# An antibody Fv against a Gfo/Idh/MocA-like oxidoreductase domain protein

## The starting interface

The starting design was an antibody Fv set against a Gfo/Idh/MocA-like oxidoreductase N-terminal domain-containing protein from Alphaproteobacteria. All structures and binding outcomes here were computed, and none was measured.

Target sequence: MNSKTIWVGVIGAGGNTRARHIPGLQVLPGVEIVAVANRTPRSGKRVADEFAIPHLADDWRAIIDDDGIDAVCIGTPGRICTPR

Starting design: VH: EVQLVESGGGLVQPDGSLRLSCAVSGYSSGGFSLWNWIRQTPGKGLEWVASVSKSGRENYNPSVKGRITISRDGSKNTFYLQMNSLRAEDTAVYYCAKDSVIDYILVTDVWGQGTLVTVSS VL: DIQLTQSPSSLSASVGDRVTITCRASKSISNSFLNSLNWYQQKPGRAPKLLIYAASKLKSGVPSRFSGSGSGTDFTLTISSLQPEDFATYYCQQYSLSSSTFGQGTKVEIK

Predicted starting complex, target first:
């Protein structure tokens, strides 16, 4: 297997995450954002709709615990993306 | 509206190879999706074989042990299942299927009508 | 790796009966996000059709006599009043981003 795209989950998609980090990730070849979890369902839904993210998780632990997610990016203040 | 049509099934000898194709038609303007091969036998029922994402992420059932490769040709709206070293246990109806987002949940929603692969001596 | 075991393997029932099919998972399924339990109907010679997703959510266009329930490892598909068109085989599925597993199926025959 080659050309493996990594699947990224985003936790805490606030202002800087929406303005810079998600767009920055989405232009990278081999990266797909597959899930988002925010503090509130409404703000998470807005991010999922804005960036066409397929999963809206209601609990950030779901993103941490999912074996299919290769990396987790935690939002503001500083972006932290870590491999699983 | 989205339609999937499998082709490439047929009779093949043990240890032979076969490539299945899934042609995708109708709409899908964007968003995340996964494209699957799922097979069915009377004895084992439904068995997920492999998936590929729009960007090329591939996932495989461990049971296929590297004998099977899924791939996608984005320019042709087609994805494939390459099957090598075929065994009697690979005899099945092969469906291609598309995952769709419903209410922010991915689910296998759209299925083709299936193509039969028969492995016999 | 998750195993799904359905019960019963087959059943016969009359029109109007309440039918219950169970699916037991070898590991817990959380159902509100990236790991879900779904139900499919398959009629002979046709591809499976999605009925229920995320344990209890009814797919648009599916009759309300179908319902799903359960959590953790034990899940149930119920048909509240069986109709002649409900003759089919029913499958549960555990879905995740990188894999999928199906139960062995339950064949429902109309008397």
């Amino acid at each position: 297997m080659n050309s493996k795209t990594i699947w990224v989950g985003v936790i805490g998609a606030g202002g800087n995450t929406r303005a810079r980090h998600i767009p920055g990730l989405q232009v990278l070849p081999g990266v797909e954002i597959v899930a988002v979890a925010n503090r509130t369902p409404r703000s998470g839904k807005r991010v999922a709709d804005e960036f066409a993210i397929p999963h809206l998780a209601d609990d950030w632990r779901a993103i941490i615990d999912d074996d299919g997610i290769d990396a987790v990016c935690i939002g503001t203040p500083g972006r932290i993306c870590t491999p699983r | 509206e989205v339609q999937l049509v499998e082709s490439g099934g047929g009779l093949v000898q043990p240890d032979g190879s076969l490539r299945l194709s899934c042609a995708v038609s109708g709409y899908s303007s964007g968003g995340f999706s996964l494209w699957n091969w799922i097979r069915q036998t009377p004895g084992k029922g439904l068995e997920w074989v492999a998936s590929v994402s729009k960007s090329g992420r591939e996932n495989y059932n461990p049971s296929v042990k590297g004998r099977i490769t899924i791939s996608r040709d984005g320019s042709k709206n087609t994805f494939y299942l390459q099957m090598n070293s075929l065994r009697a246990e690979d005899t099945a109806v092969y469906y291609c299927a598309k995952d769709s987002v419903i209410d922010y949940i991915l689910v296998t929603d759209v299925w083709g009508q299936g193509t039969l692969v028969t492995v016999s001596s | 790796d998750i195993q799904l075991t359905q019960s019963p393997s087959s059943l016969s029932a009359s029109v109007g009966d309440r039918v219950t099919i169970t699916c037991r998972a070898s590991k817990s399924i959380s159902n509100s996000f990236l790991n879900s339990l779904n139900w499919y109907q398959q009629k002979p010679g046709r591809a499976p059709k999605l009925l229920i997703y995320a344990a209890s959510k009814l797919k648009s266009g599916v009759p309300s006599r179908f319902s799903g329930s359960g959590s953790g490892t034990d899940f149930t598909l119920t048909i509240s009043s069986l109709q002649p068109e409900d003759f089919a085989t029913y499958y549960c599925q555990q879905y995740s981003l990188s894999s999928s597993t199906f139960g062995q199926g339950t064949k429902v025959e109309i008397k």

Binder residues carry H: or L: for the heavy or light chain, and target residues have no prefix. Numbering is sequential along each chain and follows no antibody scheme.

CDR-H1 and CDR-H2 gathered around the target's strand residues W7 and E32. CDR-H3 lay along P54, H55 and L56, with H:Y104 reaching the helix bearing K45 and D49. The light chain covered A62 and D66 and also touched W7 and V34.

## The light-chain loops

Under L:L34R, predicted binding was about the same as for the starting design. This CDR-L1 leucine had packed against A35, H55 and D66. Arginine lay against A62, D65 and D66 and hydrogen-bonded to the D65 backbone, apparently an even trade. The leucine stayed.

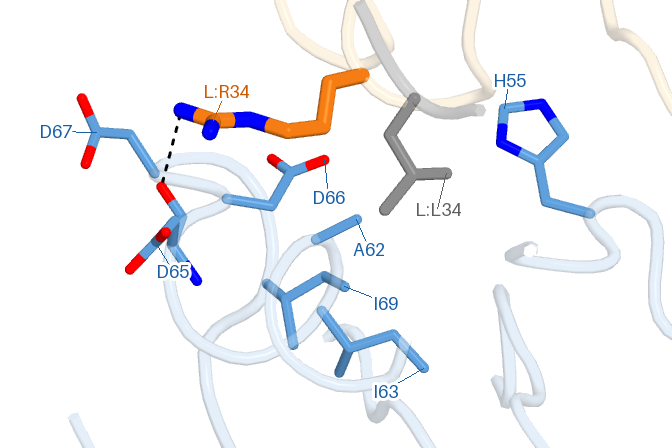
L:L34R near H55, A62, D65 and D66, with the old side chain gray, the new one orange and target residues blue. Each close-up shows one of several predicted models, with close polar atoms joined by dashes; the description keeps to bonds found in a majority of the models.

L:S32N, also in CDR-L1, left modelled binding essentially as it was. Serine had only grazed L56, and asparagine found no steady partner, so little seemed to be at stake. The mutation was not kept.

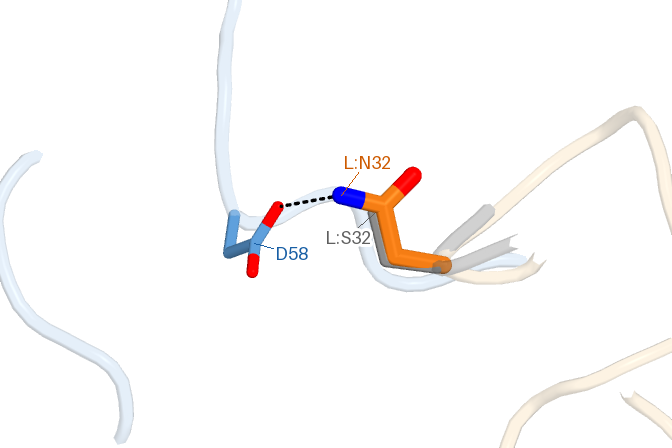
L:S32N shown with the target's D58.

The predicted outcome of L:L97Y was a greatly destabilized complex. In CDR-L3, the leucine had rested on W7 and V34. The tyrosine variant could not be placed reliably and was dropped. A longer, rigid ring may not fit this hydrophobic spot.

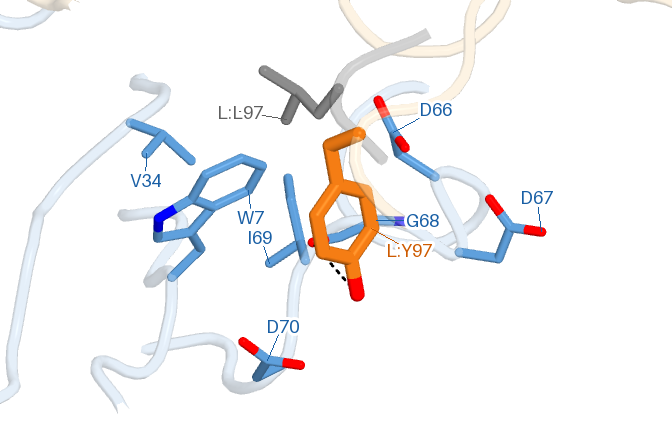
L:L97Y beside W7, V34 and the stretch from D66 to D70.

## The heavy chain around E32 and P54

With H:S53G, expected affinity decreased. The CDR-H2 serine had hydrogen-bonded to E32, which glycine has no side chain to do. Losing that bond is a plausible cause, though the variant's pose was too uncertain to confirm it. Serine was retained.

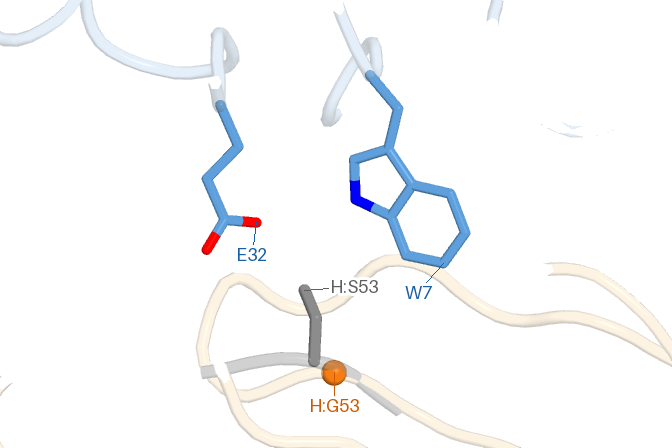
H:S53G with the target's W7 and E32.

Consider H:I105R, which greatly improved predicted binding and became the running best. The CDR-H3 isoleucine had merely brushed P54 and H55, whereas the arginine's backbone hydrogen-bonded to that of P54. Elsewhere, L:F33 gained packing on L56, and H:S55 traded a hydrogen bond to T5 for a backbone bond to E32. The new side chain had no steady contact of its own, so it may have helped by changing how the loop sat.

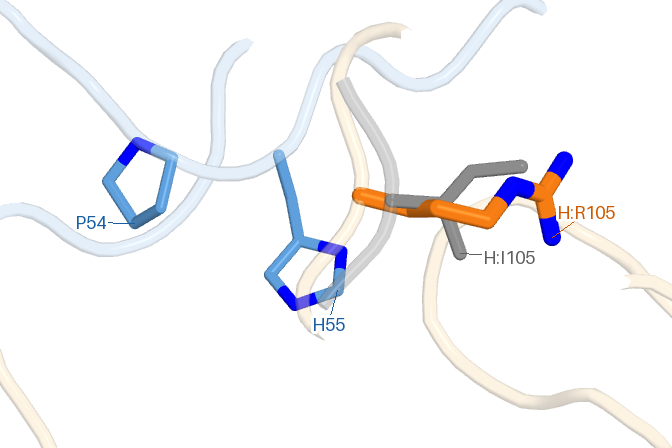
H:I105R alongside P54 and H55.

Under H:F32L, modelled binding was worse than for the running best. The CDR-H1 phenylalanine had spanned W7, E32, V34 and P54, while leucine reached only V34 and P54. Covering the whole patch seemed to require a broad aromatic ring, and the mutation was discarded.

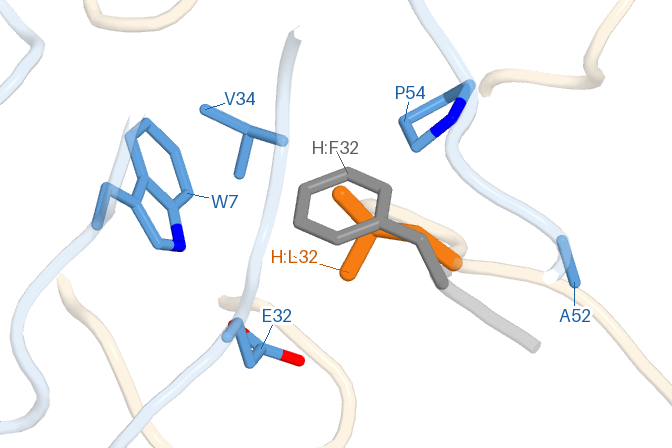
H:F32L among W7, E32, V34 and P54.

## CDR-H2 and its surroundings

H:R57N sharply weakened predicted binding and was not kept. Arginine had packed on T5 and W7, hydrogen-bonded to the G68 backbone and formed a salt bridge with D70. Asparagine preserved the packing and bonded to the T5 backbone, but lost G68 and D70. The position probably needed both length and positive charge.

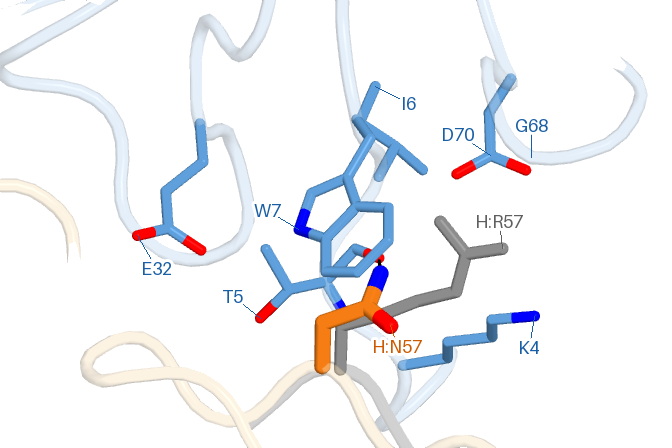
H:R57N near T5, W7, G68 and D70.

The computed outcome of H:S55K was a more stable complex, which became the running best. Lysine kept the serine's backbone hydrogen bonds to T5 and E32 while giving up its side-chain bond to E32. It also packed on P29 and hydrogen-bonded to the backbones of Q26, L28 and V31. An amino group on a long tether suits such a cluster of carbonyl oxygens, which likely explains the gain.

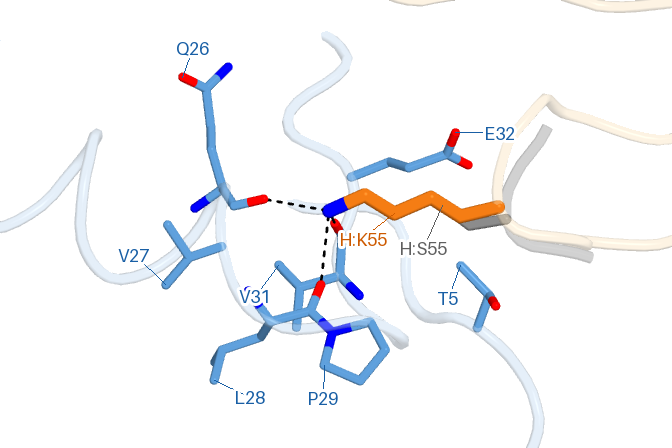
H:S55K with T5, E32 and the segment from Q26 to V31.

When H:S53R, H:K54Y and L:S98Q were made together, expected affinity fell steeply. H:S53 had packed on W7 and bonded to E32, while H:K54 had only skimmed E32, and L:S98 had skimmed W7 and G68. No dependable pose emerged, and the variant was dropped. Crowding at H:53 was one possibility, but no mutation could be singled out.

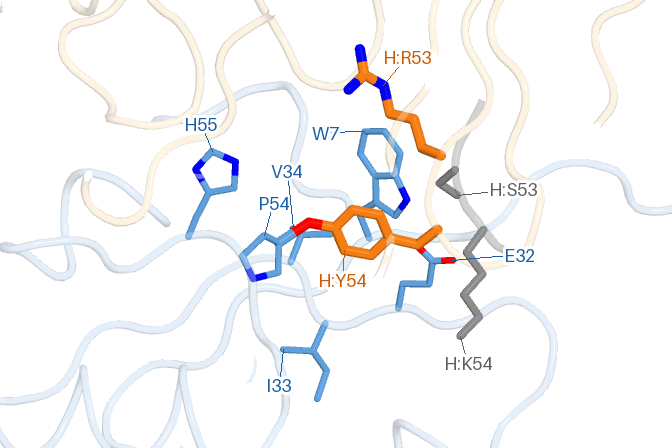
H:K54Y and H:S53R near W7, E32, V34 and P54.

Consider next H:L34W with H:K55N and H:R57Q, which together made predicted binding far worse. The set changed a CDR-H1 leucine lying on W7, the lysine bonded around Q26 to V31, and the arginine paired with D70. The model gave no trustworthy arrangement, so the cost could not be apportioned. None of these mutations was kept.

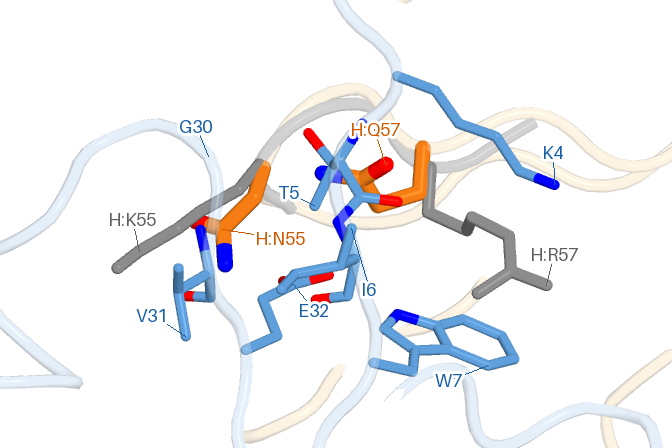
H:R57Q and H:K55N, laid onto the earlier design's pose, near T5, W7, V31 and E32.

Under H:K54D, computed binding was largely unaffected. Lysine and aspartate each made only glancing contact with E32. Since reversing the charge mattered so little, this side chain probably did not pair with the glutamate. Lysine remained.

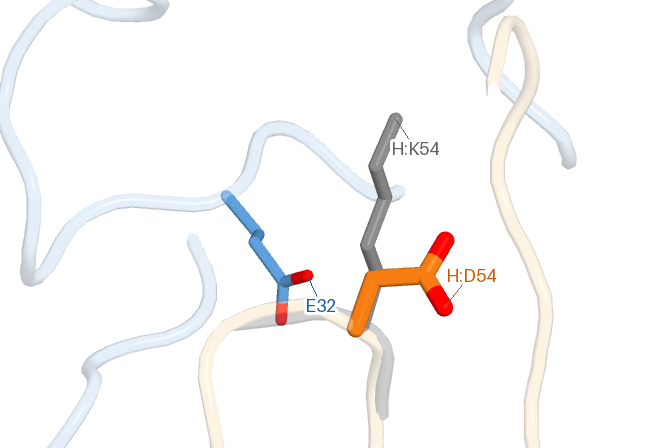
H:K54D shown with the target's E32.

## The W7 patch and the D58 edge

H:F32Y, H:E58T and L:F33Q jointly strengthened predicted binding, and all were carried into the running best. Tyrosine kept the ring's packing on E32, V34 and P54, traded packing on W7 for a hydrogen bond, and also bonded to E32. In CDR-L1, glutamine replaced a phenylalanine lying on D59 and A62, keeping A62 and hydrogen-bonding to D58. H:T58 lightly touched N2 and S3, where the glutamate had made no steady contact. Better-matched polar groups may have helped, but no mutation was tested alone.

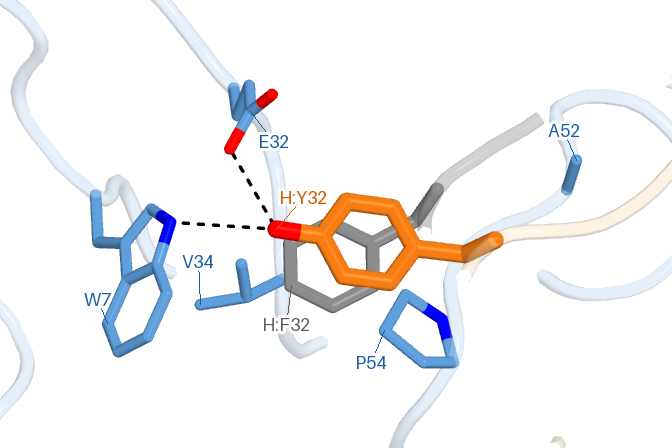
H:F32Y among W7, E32, V34 and P54.

The modelled outcome of H:Y32F, H:R105I and L:Q33F, all returns to starting residues, was a much less stable complex. Hydrogen bonds from these positions to W7, E32, the P54 backbone and D58 disappeared, although both phenylalanines still packed on the target. The loss agreed with the earlier benefit of H:I105R, so it did not establish the worth of the tyrosine or glutamine. The running best stood.

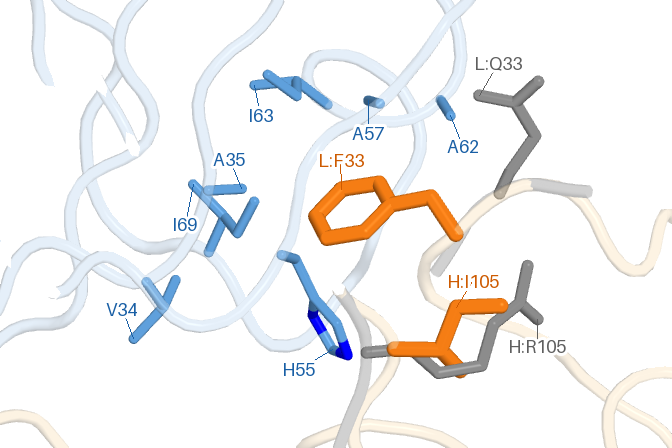
L:Q33F and H:R105I near V34, H55, A57 and A62.

With H:S53K, expected affinity dropped sharply. Lysine replaced the serine's hydrogen bond to E32 with a salt bridge and packed on W7. However, H:Y32 lost its bond to W7 and its packing on V34, and H:K55 lost P29. The longer side chain apparently disturbed its neighbors by more than the charge pair repaid, so serine stayed.

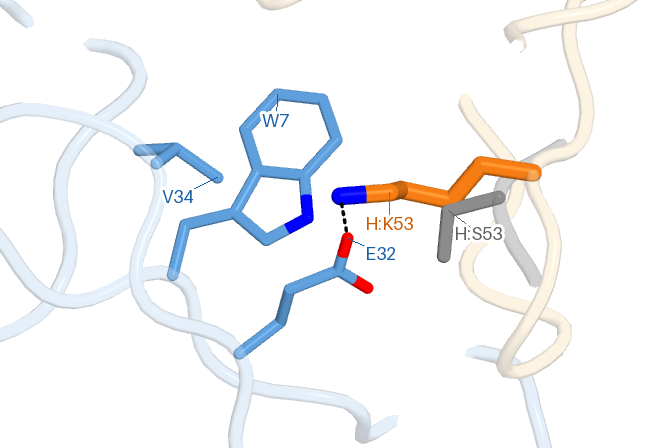
H:S53K beside W7, E32 and V34.

Consider L:S32T, which left predicted binding roughly where it was. Serine had been in faint contact with D58, and threonine, like asparagine earlier, held no steady contact. The mutation was not adopted.

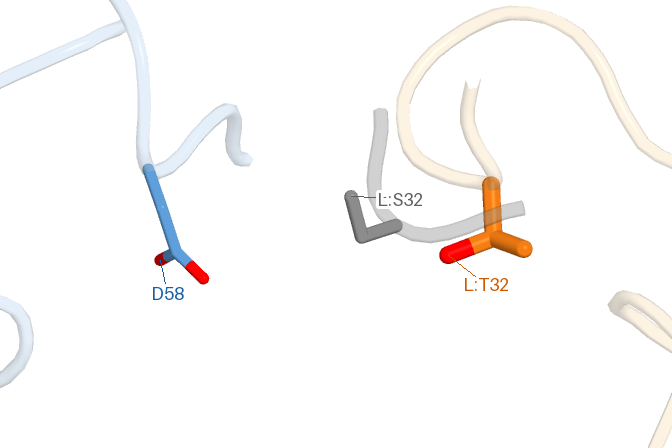
L:S32T shown with the target's D58.

## The assembled interface

The best design overall carried H:F32Y, H:S55K, H:E58T, H:I105R and L:F33Q. It had a confidently modelled interface and was predicted to bind far better than the start.

Final design: VH: EVQLVESGGGLVQPDGSLRLSCAVSGYSSGGYSLWNWIRQTPGKGLEWVASVSKKGRTNYNPSVKGRITISRDGSKNTFYLQMNSLRAEDTAVYYCAKDSVIDYRLVTDVWGQGTLVTVSS VL: DIQLTQSPSSLSASVGDRVTITCRASKSISNSQLNSLNWYQQKPGRAPKLLIYAASKLKSGVPSRFSGSGSGTDFTLTISSLQPEDFATYYCQQYSLSSSTFGQGTKVEIK

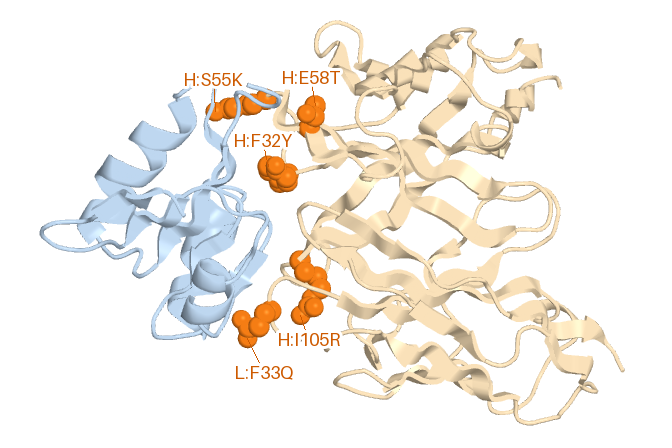
The whole final complex, with the target pale blue, the binder pale orange and side chains that differ from the start as orange spheres.

The predictions favor a binder centered on W7, E32, V34 and P54, with an aromatic ring at H:32, a small hydrogen-bonding serine at H:53 and leucine at L:97. Around that core they favor long, basic side chains: H:K55 for the backbone around Q26 to V31, H:R57 for G68 and D70, and H:R105, whose backbone paired with P54. H:Y32 and L:Q33 offered polar partners to E32 and D58, though their support came only from combined changes. H:Y104 and H:L106 lay along the target's surface around H55 but were never varied.

The predictions argue against shrinking H:32 or H:57, placing tyrosine at L:97, and either removing or lengthening the side chain at H:53, even to gain a salt bridge. L:32, L:34 and H:54 tolerated the single substitutions tried, with no clear predicted benefit.